The target is a Gp49 family protein from Pasteurellaceae.

Target sequence: MDLLQIDKLTTEYLNRLVMKTDYIHQGMLTICTITLCNGFQVVGTSACISDKNFNEKIGEDIAYKNAFEKLWELEGYLLKQRRYEAAKGAVRLRNGNAAEVVYQSPFGKLLVIEHNGDELPAAHWHNADGSFHKDENHQIIEHELDIVAGLE

Starting minibinder sequence: SREILRQWLLDLRRILPNPQVYLSMAAQFLKEVKDQVDLRDLRQAFFEANPDYSEEDFEILRAVFN

Backbone model:
Amino acid sequence: MDLLQIDKLTTEYLNRLVMKTDYIHQGMLTICTITLCNGFQVVGTSACISDKNFNEKIGEDIAYKNAFEKLWELEGYLLKQRRYEAAKGAVRLRNGNAAEVVYQSPFGKLLVIEHNGDELPAAHWHNADGSFHKDENHQIIEHELDIVAGLE
Amino acid sequence: SREILRQWLLDLRRILPNPQVYLSMAAQFLKEVKDQVDLRDLRQAFFEANPDYSEEDFEILRAVFN
């Protein structure tokens, strides 16, 4: 049983995007630069106002948190945009469930997200014609997951 | 080819940001096309698309070819 949390970003996913972090200290100012695996950079800062003995680690943690918040925002926007661009529109499955085509691979398969009333949606690979299963002669074997409406 | 695999892995990663979901769905697809995929090309494409992933992560895909 595979439960898929495909509708949300996670801190685990975002942490995997981080290639390195760098810190610069200029007096009580701390600057954190996060470099992502694609080379893009986000910057966060922190400043201690009055305590000359303030812990550099706290400044680094705050600067990092502020940079990481920008990563949440950027990746959230990108996820929405990618799904918007990939969406072929709402479809209906033979089992009556609503679904979405969210990606067409260069190999011809469709990534389909089924909404079946469970807490988590299910992901499936479909043939380009919307069928789920074909026999050895490429004839459609009728299946409850077949796309029956909405595919253009 | 390696470039097609790399782009596919990048595209899929962008749509499925949860690593467990991403690796599972990639492996599921590979089971259907493994005769058309060179394992060396897949390994190279995987780490080009996912330099932040580990050998243990790649093993999930490699196991399809056992």
């Amino acid at each position: 049983m595979d439960l898929l949390q495909i509708d949300k970003l996670t801190t685990e996913y975002l942490n995997r995007l981080v290639m390195k972090t760098d810190y610069i200290h200029q007096g009580m100012l701390t600057i954190c630069t996060i470099t992502l695996c694609n080379g893009f950079q986000v910057v966060g800062t922190s400043a201690c106002i009055s305590d000359k003995n303030f812990n550099e680690k706290i400044g680094e943690d705050i600067a990092y948190k502020n940079a990481f918040e920008k990563l949440w925002e950027l990746e959230g926007y990108l996820l929405k945009q990618r799904r918007y661009e990939a969406a072929k529109g709402a479809v209906r499955l033979r089992n009556g469930n609503a679904a979405e085509v969210v990606y067409q691979s260069p190999f011809g398969k469709l990534l389909v997200i089924e909404h079946n009333g469970d807490e988590l949606p299910a992901a499936h690979w479909h043939n380009a014609d919307g069928s789920f299963h074909k026999d050895e002669n490429h004839q459609i074997i009728e299946h409850e997951l077949d796309i029956v409406a909405g595919l253009e | 080819s390696r470039e097609i695999l790399r782009q596919w892995l990048l595209d899929l990663r962008r749509i499925l940001p949860n690593p467990q979901v991403y690796l599972s769905m990639a492996a599921q697809f590979l089971k259907e096309v493994k005769d058309q995929v060179d394992l060396r090309d897949l390994r190279q494409a995987f780490f080009e698309a996912n330099p932040d992933y580990s050998e243990e992560d790649f093993e999930i895909l490699r196991a399809v070819f056992n």

All structures and binding changes here come from a computational model that scores predicted interfaces, and none is measured.

Q: What does R13F, in the binder's first helix, do?

A: It is predicted to improve binding. The binder's Arg13 only grazes target Tyr13 and Leu17, whereas phenylalanine rests against target Glu12, Tyr13 and Arg16. A neutral ring may suit this patch by covering it without setting a positive charge near Arg16, though the binder also shifts. R13F enters the working design.

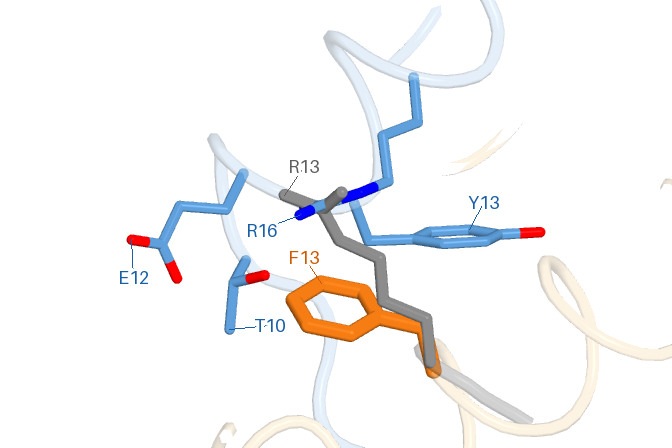
R13F near target Glu12, Tyr13 and Arg16, with the old binder overlaid on the new pose (old side chain gray, new orange, target residues blue). In every panel, a dashed line is a polar contact in that particular model; only those that persist from model to model count as bonds in the text.

Q: How do L5F, L12N and V21F fare together?

A: They are predicted to diminish binding sharply. The binder's Leu5, Leu12 and Val21 lie against target Phe107, Trp125 and Leu3, respectively, but the variant cannot be placed reliably. Polar asparagine may be a poor partner for Trp125, although the added rings could also contribute.

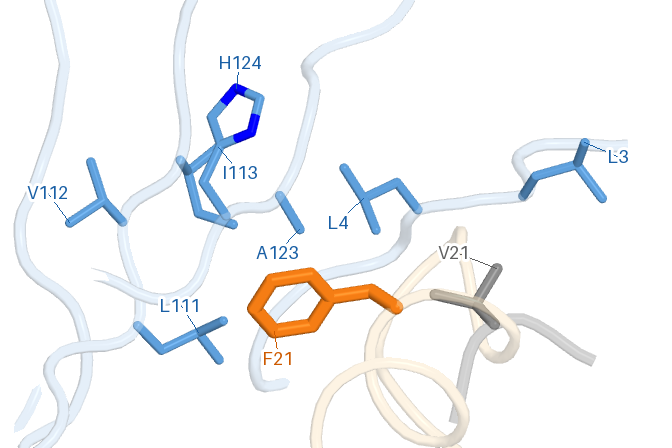
V21F overlaid on the earlier pose, near target Leu3, Leu4 and Leu111.

Q: What about R6I, D11E and R14E, all in helix 1?

A: The variant is far inferior by the score, and its pose is uncertain. In the working design, Arg6 just brushes target Cys37, Asp11 hydrogen-bonds to target Tyr103, and Arg14 forms a salt bridge with target Asp7. Reversing that last charge or lengthening the aspartate could disrupt these polar pairings.

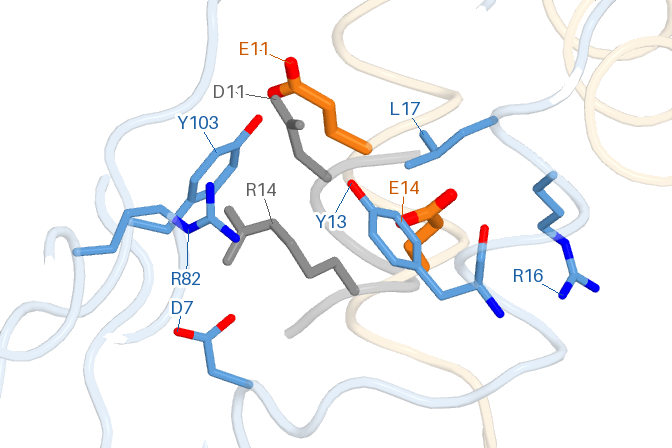
R14E and D11E overlaid on the earlier pose, near target Asp7, Arg82 and Tyr103.

Q: The next round combines F13R, E32D and R40Q. What follows?

A: Predicted binding is impaired. The binder shifts, and arginine loses the ring's contacts with target Glu12, Tyr13 and Arg16. Its Asp32 keeps the salt bridge to target Lys109, while position 40 makes no lasting contact either way. The first round suggests that undoing R13F explains at least part of the decline.

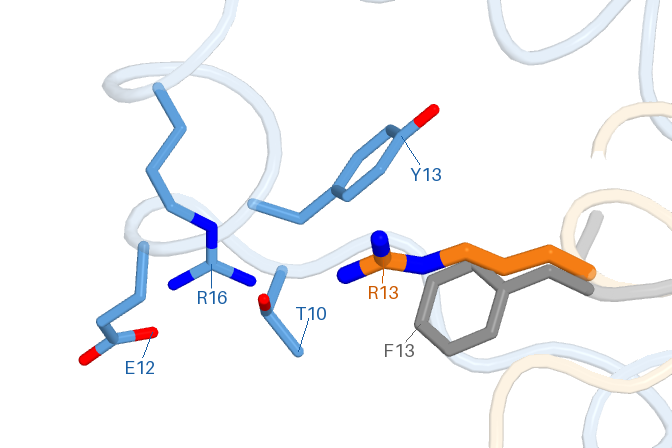
F13R near target Glu12, Tyr13 and Arg16.

Q: How do F13Y, F29L and N50W compare with the working design?

A: They are superior by the score, and all are kept. As the pose shifts, the binder's Tyr13 settles on target Leu17, and Trp50 gives up asparagine's hydrogen bond to target Arg16. In helix 2, Leu29 retains phenylalanine's contacts with target Phe107, Lys109 and Trp125 but leaves Ser105. The binder's Trp8 and Val33 now reach target Phe107, and its Leu12 reaches Tyr103. Better seating on these aromatics may explain the gain, but no single mutation can be credited.

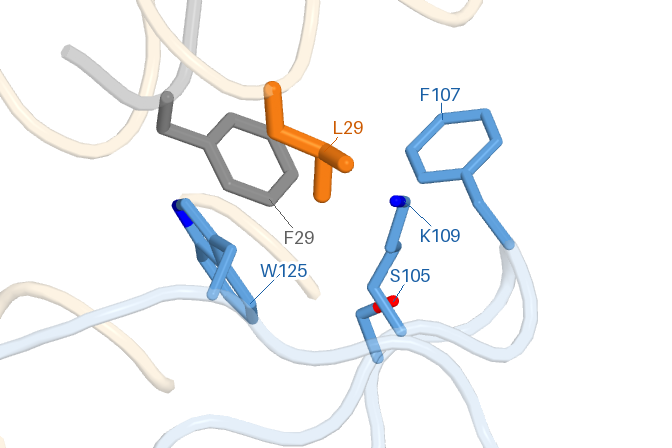
F29L beside target Ser105, Phe107, Lys109 and Trp125.

Q: What happens with D11E, M25G and E32M?

A: Binding is predicted to be severely impaired, and no dependable pose emerges. The binder's Met25, in helix 2, lies along target Ala123, His124 and Trp125, with a backbone hydrogen bond to Trp125. Glycine removes that side chain and tends to loosen helices. E32M also removes the charge that pairs with target Lys109, and D11E alters the partner of target Tyr103.

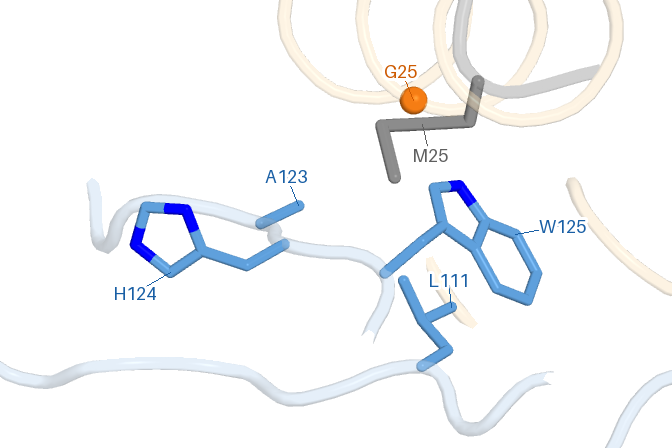
M25G beside target Ala123, His124 and Trp125.

Q: And D11R, Y13I and M25V?

A: These are predicted to diminish binding greatly, leaving the binder's placement unclear. Arginine replaces the small acid at target Tyr103, and isoleucine replaces the ring on target Leu17. Short, branched valine probably cannot follow methionine along target Ala123 to Trp125, though the effects cannot be separated.

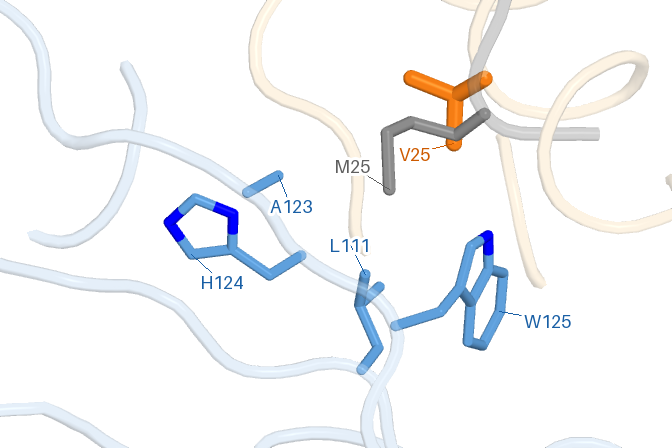
M25V overlaid on the earlier pose, near target Ala123, His124 and Trp125.

Q: Where do R6E, Y13E and V33A lead?

A: To a design far inferior by the score, without a trustworthy pose. The binder's Arg6 has no persistent contact, but its Tyr13 touches target Leu17 and its loop residue Val33 touches target Phe107. Glutamate and alanine both offer less nonpolar surface, which may matter here.

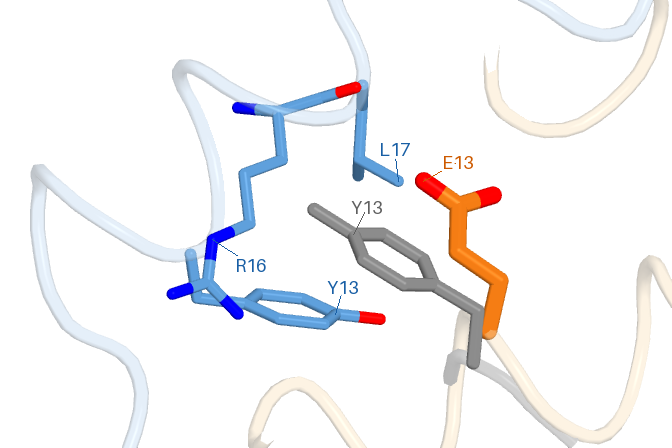
Y13E overlaid on the earlier pose, near target Tyr13, Arg16 and Leu17.

Q: What does P19K do at the start of helix 2?

A: It is predicted to impair binding. Proline only skims target Arg16, and lysine finds no stable partner. Farther away, the binder loses Asp11's hydrogen bond and Leu12's contact with target Tyr103. Proline's rigidity may therefore help to position the helices.

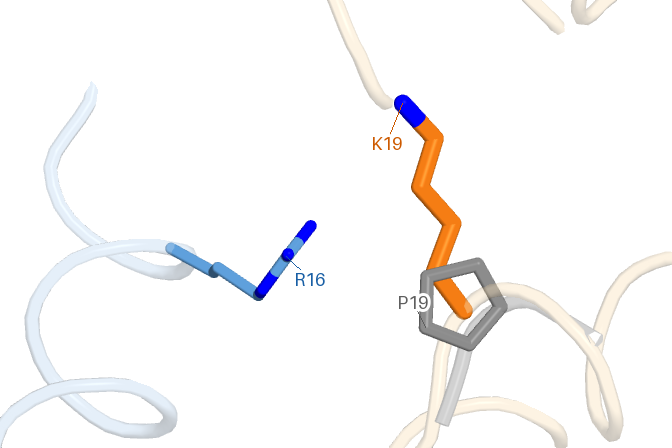
P19K near target Arg16.

Q: What comes of L29D in the same helix?

A: It is predicted to boost binding. Aspartate gives up leucine's contact with target Lys109, stays against Phe107 and Trp125, and adds a hydrogen bond to Ser105. The binder's Leu30 also meets target Phe107. A short polar side chain seems to suit this serine among aromatic rings, and L29D joins the working design.

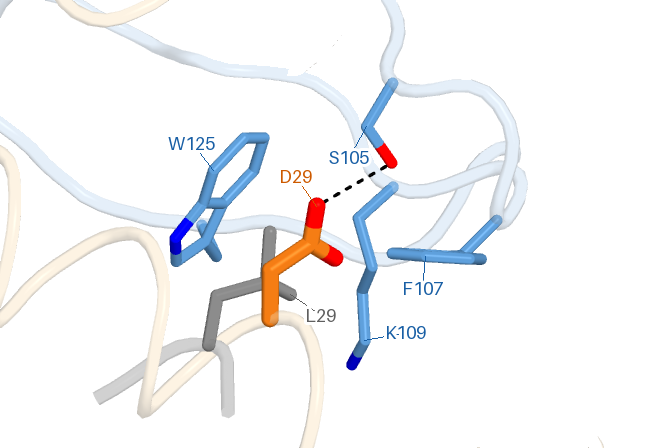
L29D beside target Ser105, Phe107, Lys109 and Trp125.

Q: How does a round of L5F, Y13R and Y22Q turn out?

A: The combination is superior by the score and is carried forward. The binder's Phe5 touches target Phe107 as leucine did, now ring against ring. Tyrosine at position 13 had only light contact with target Arg16, whereas arginine hydrogen-bonds to its backbone despite their like charges. Position 22 has no steady contact before or after. Arginine's value at position 13 may depend on the pose, but this round does not isolate it.

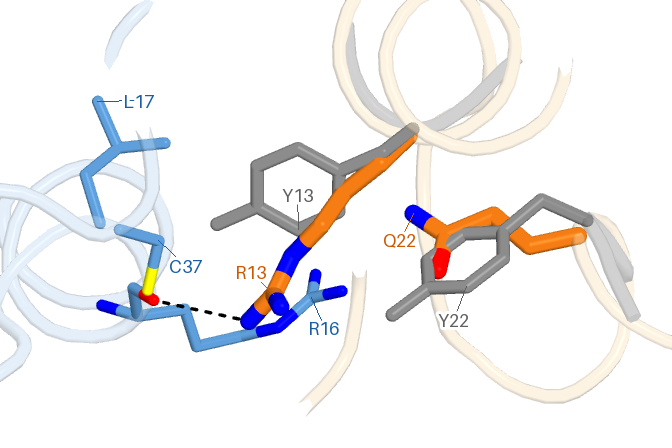
Y13R and Y22Q, with target Arg16, Leu17 and Cys37.

Q: What is the effect of L12Y, N18T and P51N?

A: Predicted binding diminishes steeply, and the pose becomes unreliable. Neither Asn18 nor Pro51, both in binder loops, holds a contact. Suspicion falls on replacing the binder's Leu12, which lies against target Tyr103 and Trp125 where tyrosine may not fit, although loop shape could matter too.

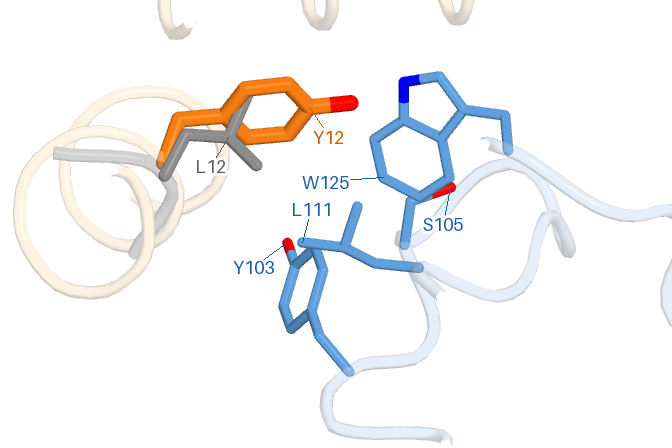
L12Y among target Tyr103, Ser105, Leu111 and Trp125.

Q: What about L12K alone?

A: It is predicted to impair binding heavily, with no convincing pose. This isolates the binder's position 12. Lysine would put a charge where leucine meets target Tyr103 and Trp125, a spot that appears to need a compact nonpolar side chain.

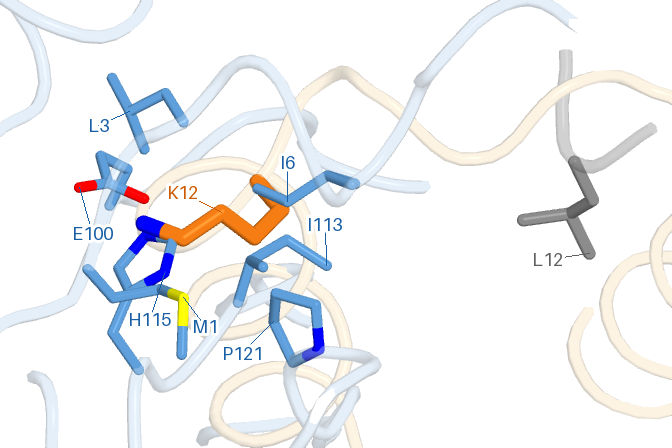
L12K overlaid on the earlier pose, with target Leu3, Ile6 and Ile113.

Q: How does D29E, longer by one carbon, fare?

A: It is inferior by the score. Glutamate keeps the hydrogen bond to target Ser105 and the contacts with Phe107 and Trp125, and even touches Lys109. However, the binder's Leu30 leaves target Phe107. The hydrogen bond alone thus seems insufficient, and aspartate's shorter reach may let the helix sit closer.

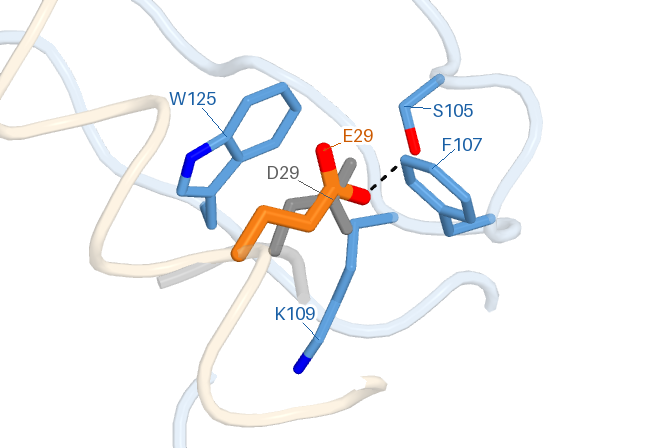
D29E beside target Ser105, Phe107, Lys109 and Trp125.

Q: What do L12F, L16F and E32D bring?

A: They are predicted to diminish binding. The binder's Phe12 keeps target Trp125 but loses Tyr103. Its Phe16 presses on target Leu111 and Ala123, which leucine only grazed, and on Leu4, while Asp32 preserves the salt bridge to target Lys109. The binder shifts and its Met25 leaves target His124, suggesting that the added bulk displaces useful contacts.

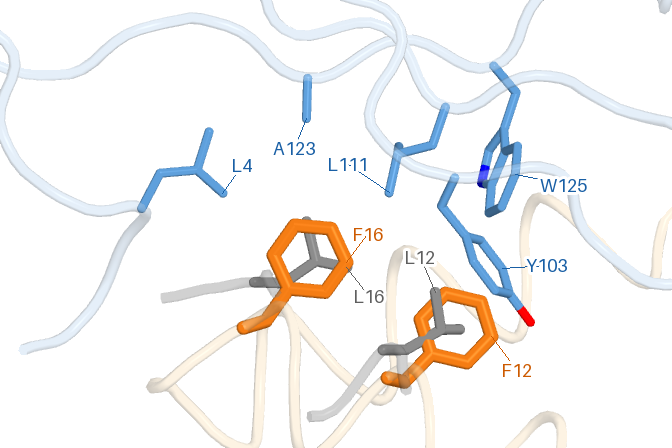
L16F and L12F near target Leu4, Tyr103, Leu111, Ala123 and Trp125.

Q: What happens with L12W, L16W and M25Y?

A: The design is far inferior by the score. The binder's Trp12 adds target Leu111 to leucine's contacts, and its Trp16 moves to target Leu3 and Ile113. Its Tyr25 touches target Leu111 and Ala123 but loses His124 and Trp125, including the backbone hydrogen bond. Although the binder's Gln28 now bonds to Trp125, its Ile4, Phe5 and Trp8 part from target Pro106, Phe107 and Tyr103, respectively. The large rings may be levering helix 1 away.

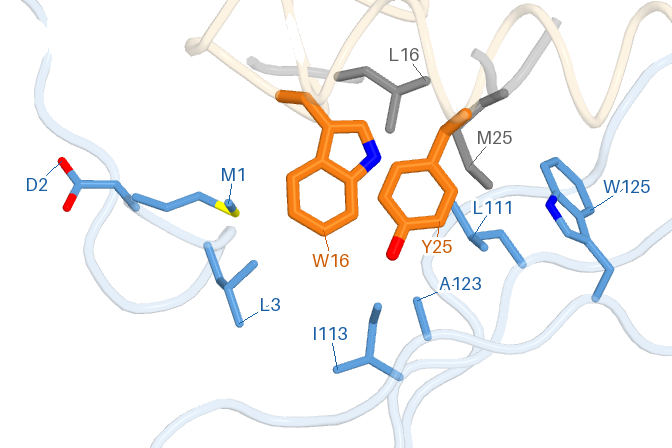
M25Y and L16W near target Leu3, Leu111, Ile113, Ala123 and Trp125.

Q: How do I15D, N18D and D29V fare?

A: They are predicted to impair binding drastically, and the pose is unresolved. I15D puts a charge where isoleucine covers target Tyr103 and Leu111, and valine cannot supply aspartate's hydrogen bond to target Ser105. The binder's Asn18 has no lasting contact to lose. Either interface change could be responsible.

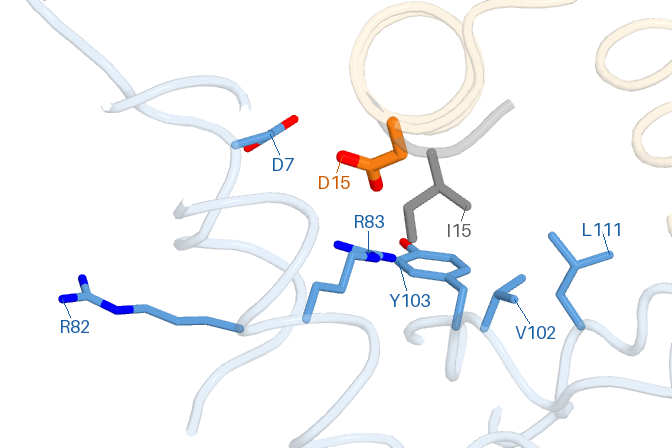
I15D overlaid on the earlier pose, near target Arg82, Tyr103 and Leu111.

The best design overall comes from round 11. It is far superior to the start by the score and has a confidently predicted interface. It carries L5F, Y22Q, F29D and N50W, with position 13 back at arginine.

Final sequence: SREIFRQWLLDLRRILPNPQVQLSMAAQDLKEVKDQVDLRDLRQAFFEAWPDYSEEDFEILRAVFN

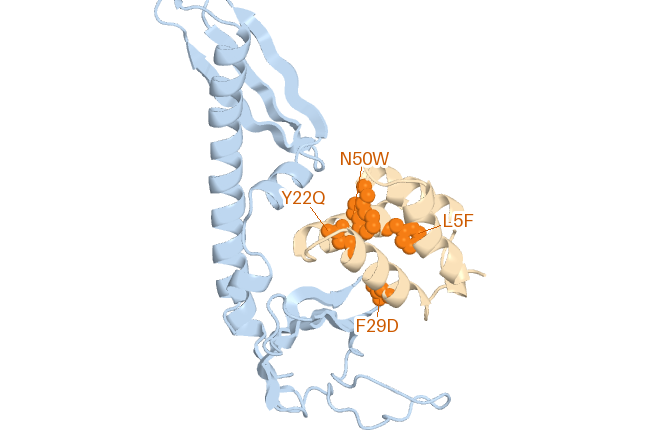
The final complex, with the target pale blue, the binder pale orange and side chains that differ from the start as orange spheres.

The predictions favor a binder that covers target Tyr103, Pro106, Phe107, Leu111 and Trp125 with well-fitted nonpolar side chains. Binder Ile4, Phe5, Trp8, Leu12 and Ile15 supply these from helix 1, with Leu30 and Val33 adding cover on Phe107 and flexible Met25 running along target Ala123 to Trp125. Among polar contacts, the preferred design has Asp29 at target Ser105, Asp11 at target Tyr103 and an acid at position 32 facing target Lys109. Binder Pro19 is worth keeping, while position 13 depends on its context.

The clearest things to avoid in the binder are lysine at position 12 or 19 and lengthening Asp29 to glutamate. Large rings at 12 and 16, a charge at 15, and replacements for Asp11 or Met25 also appear disfavored, though they are tried only in combinations.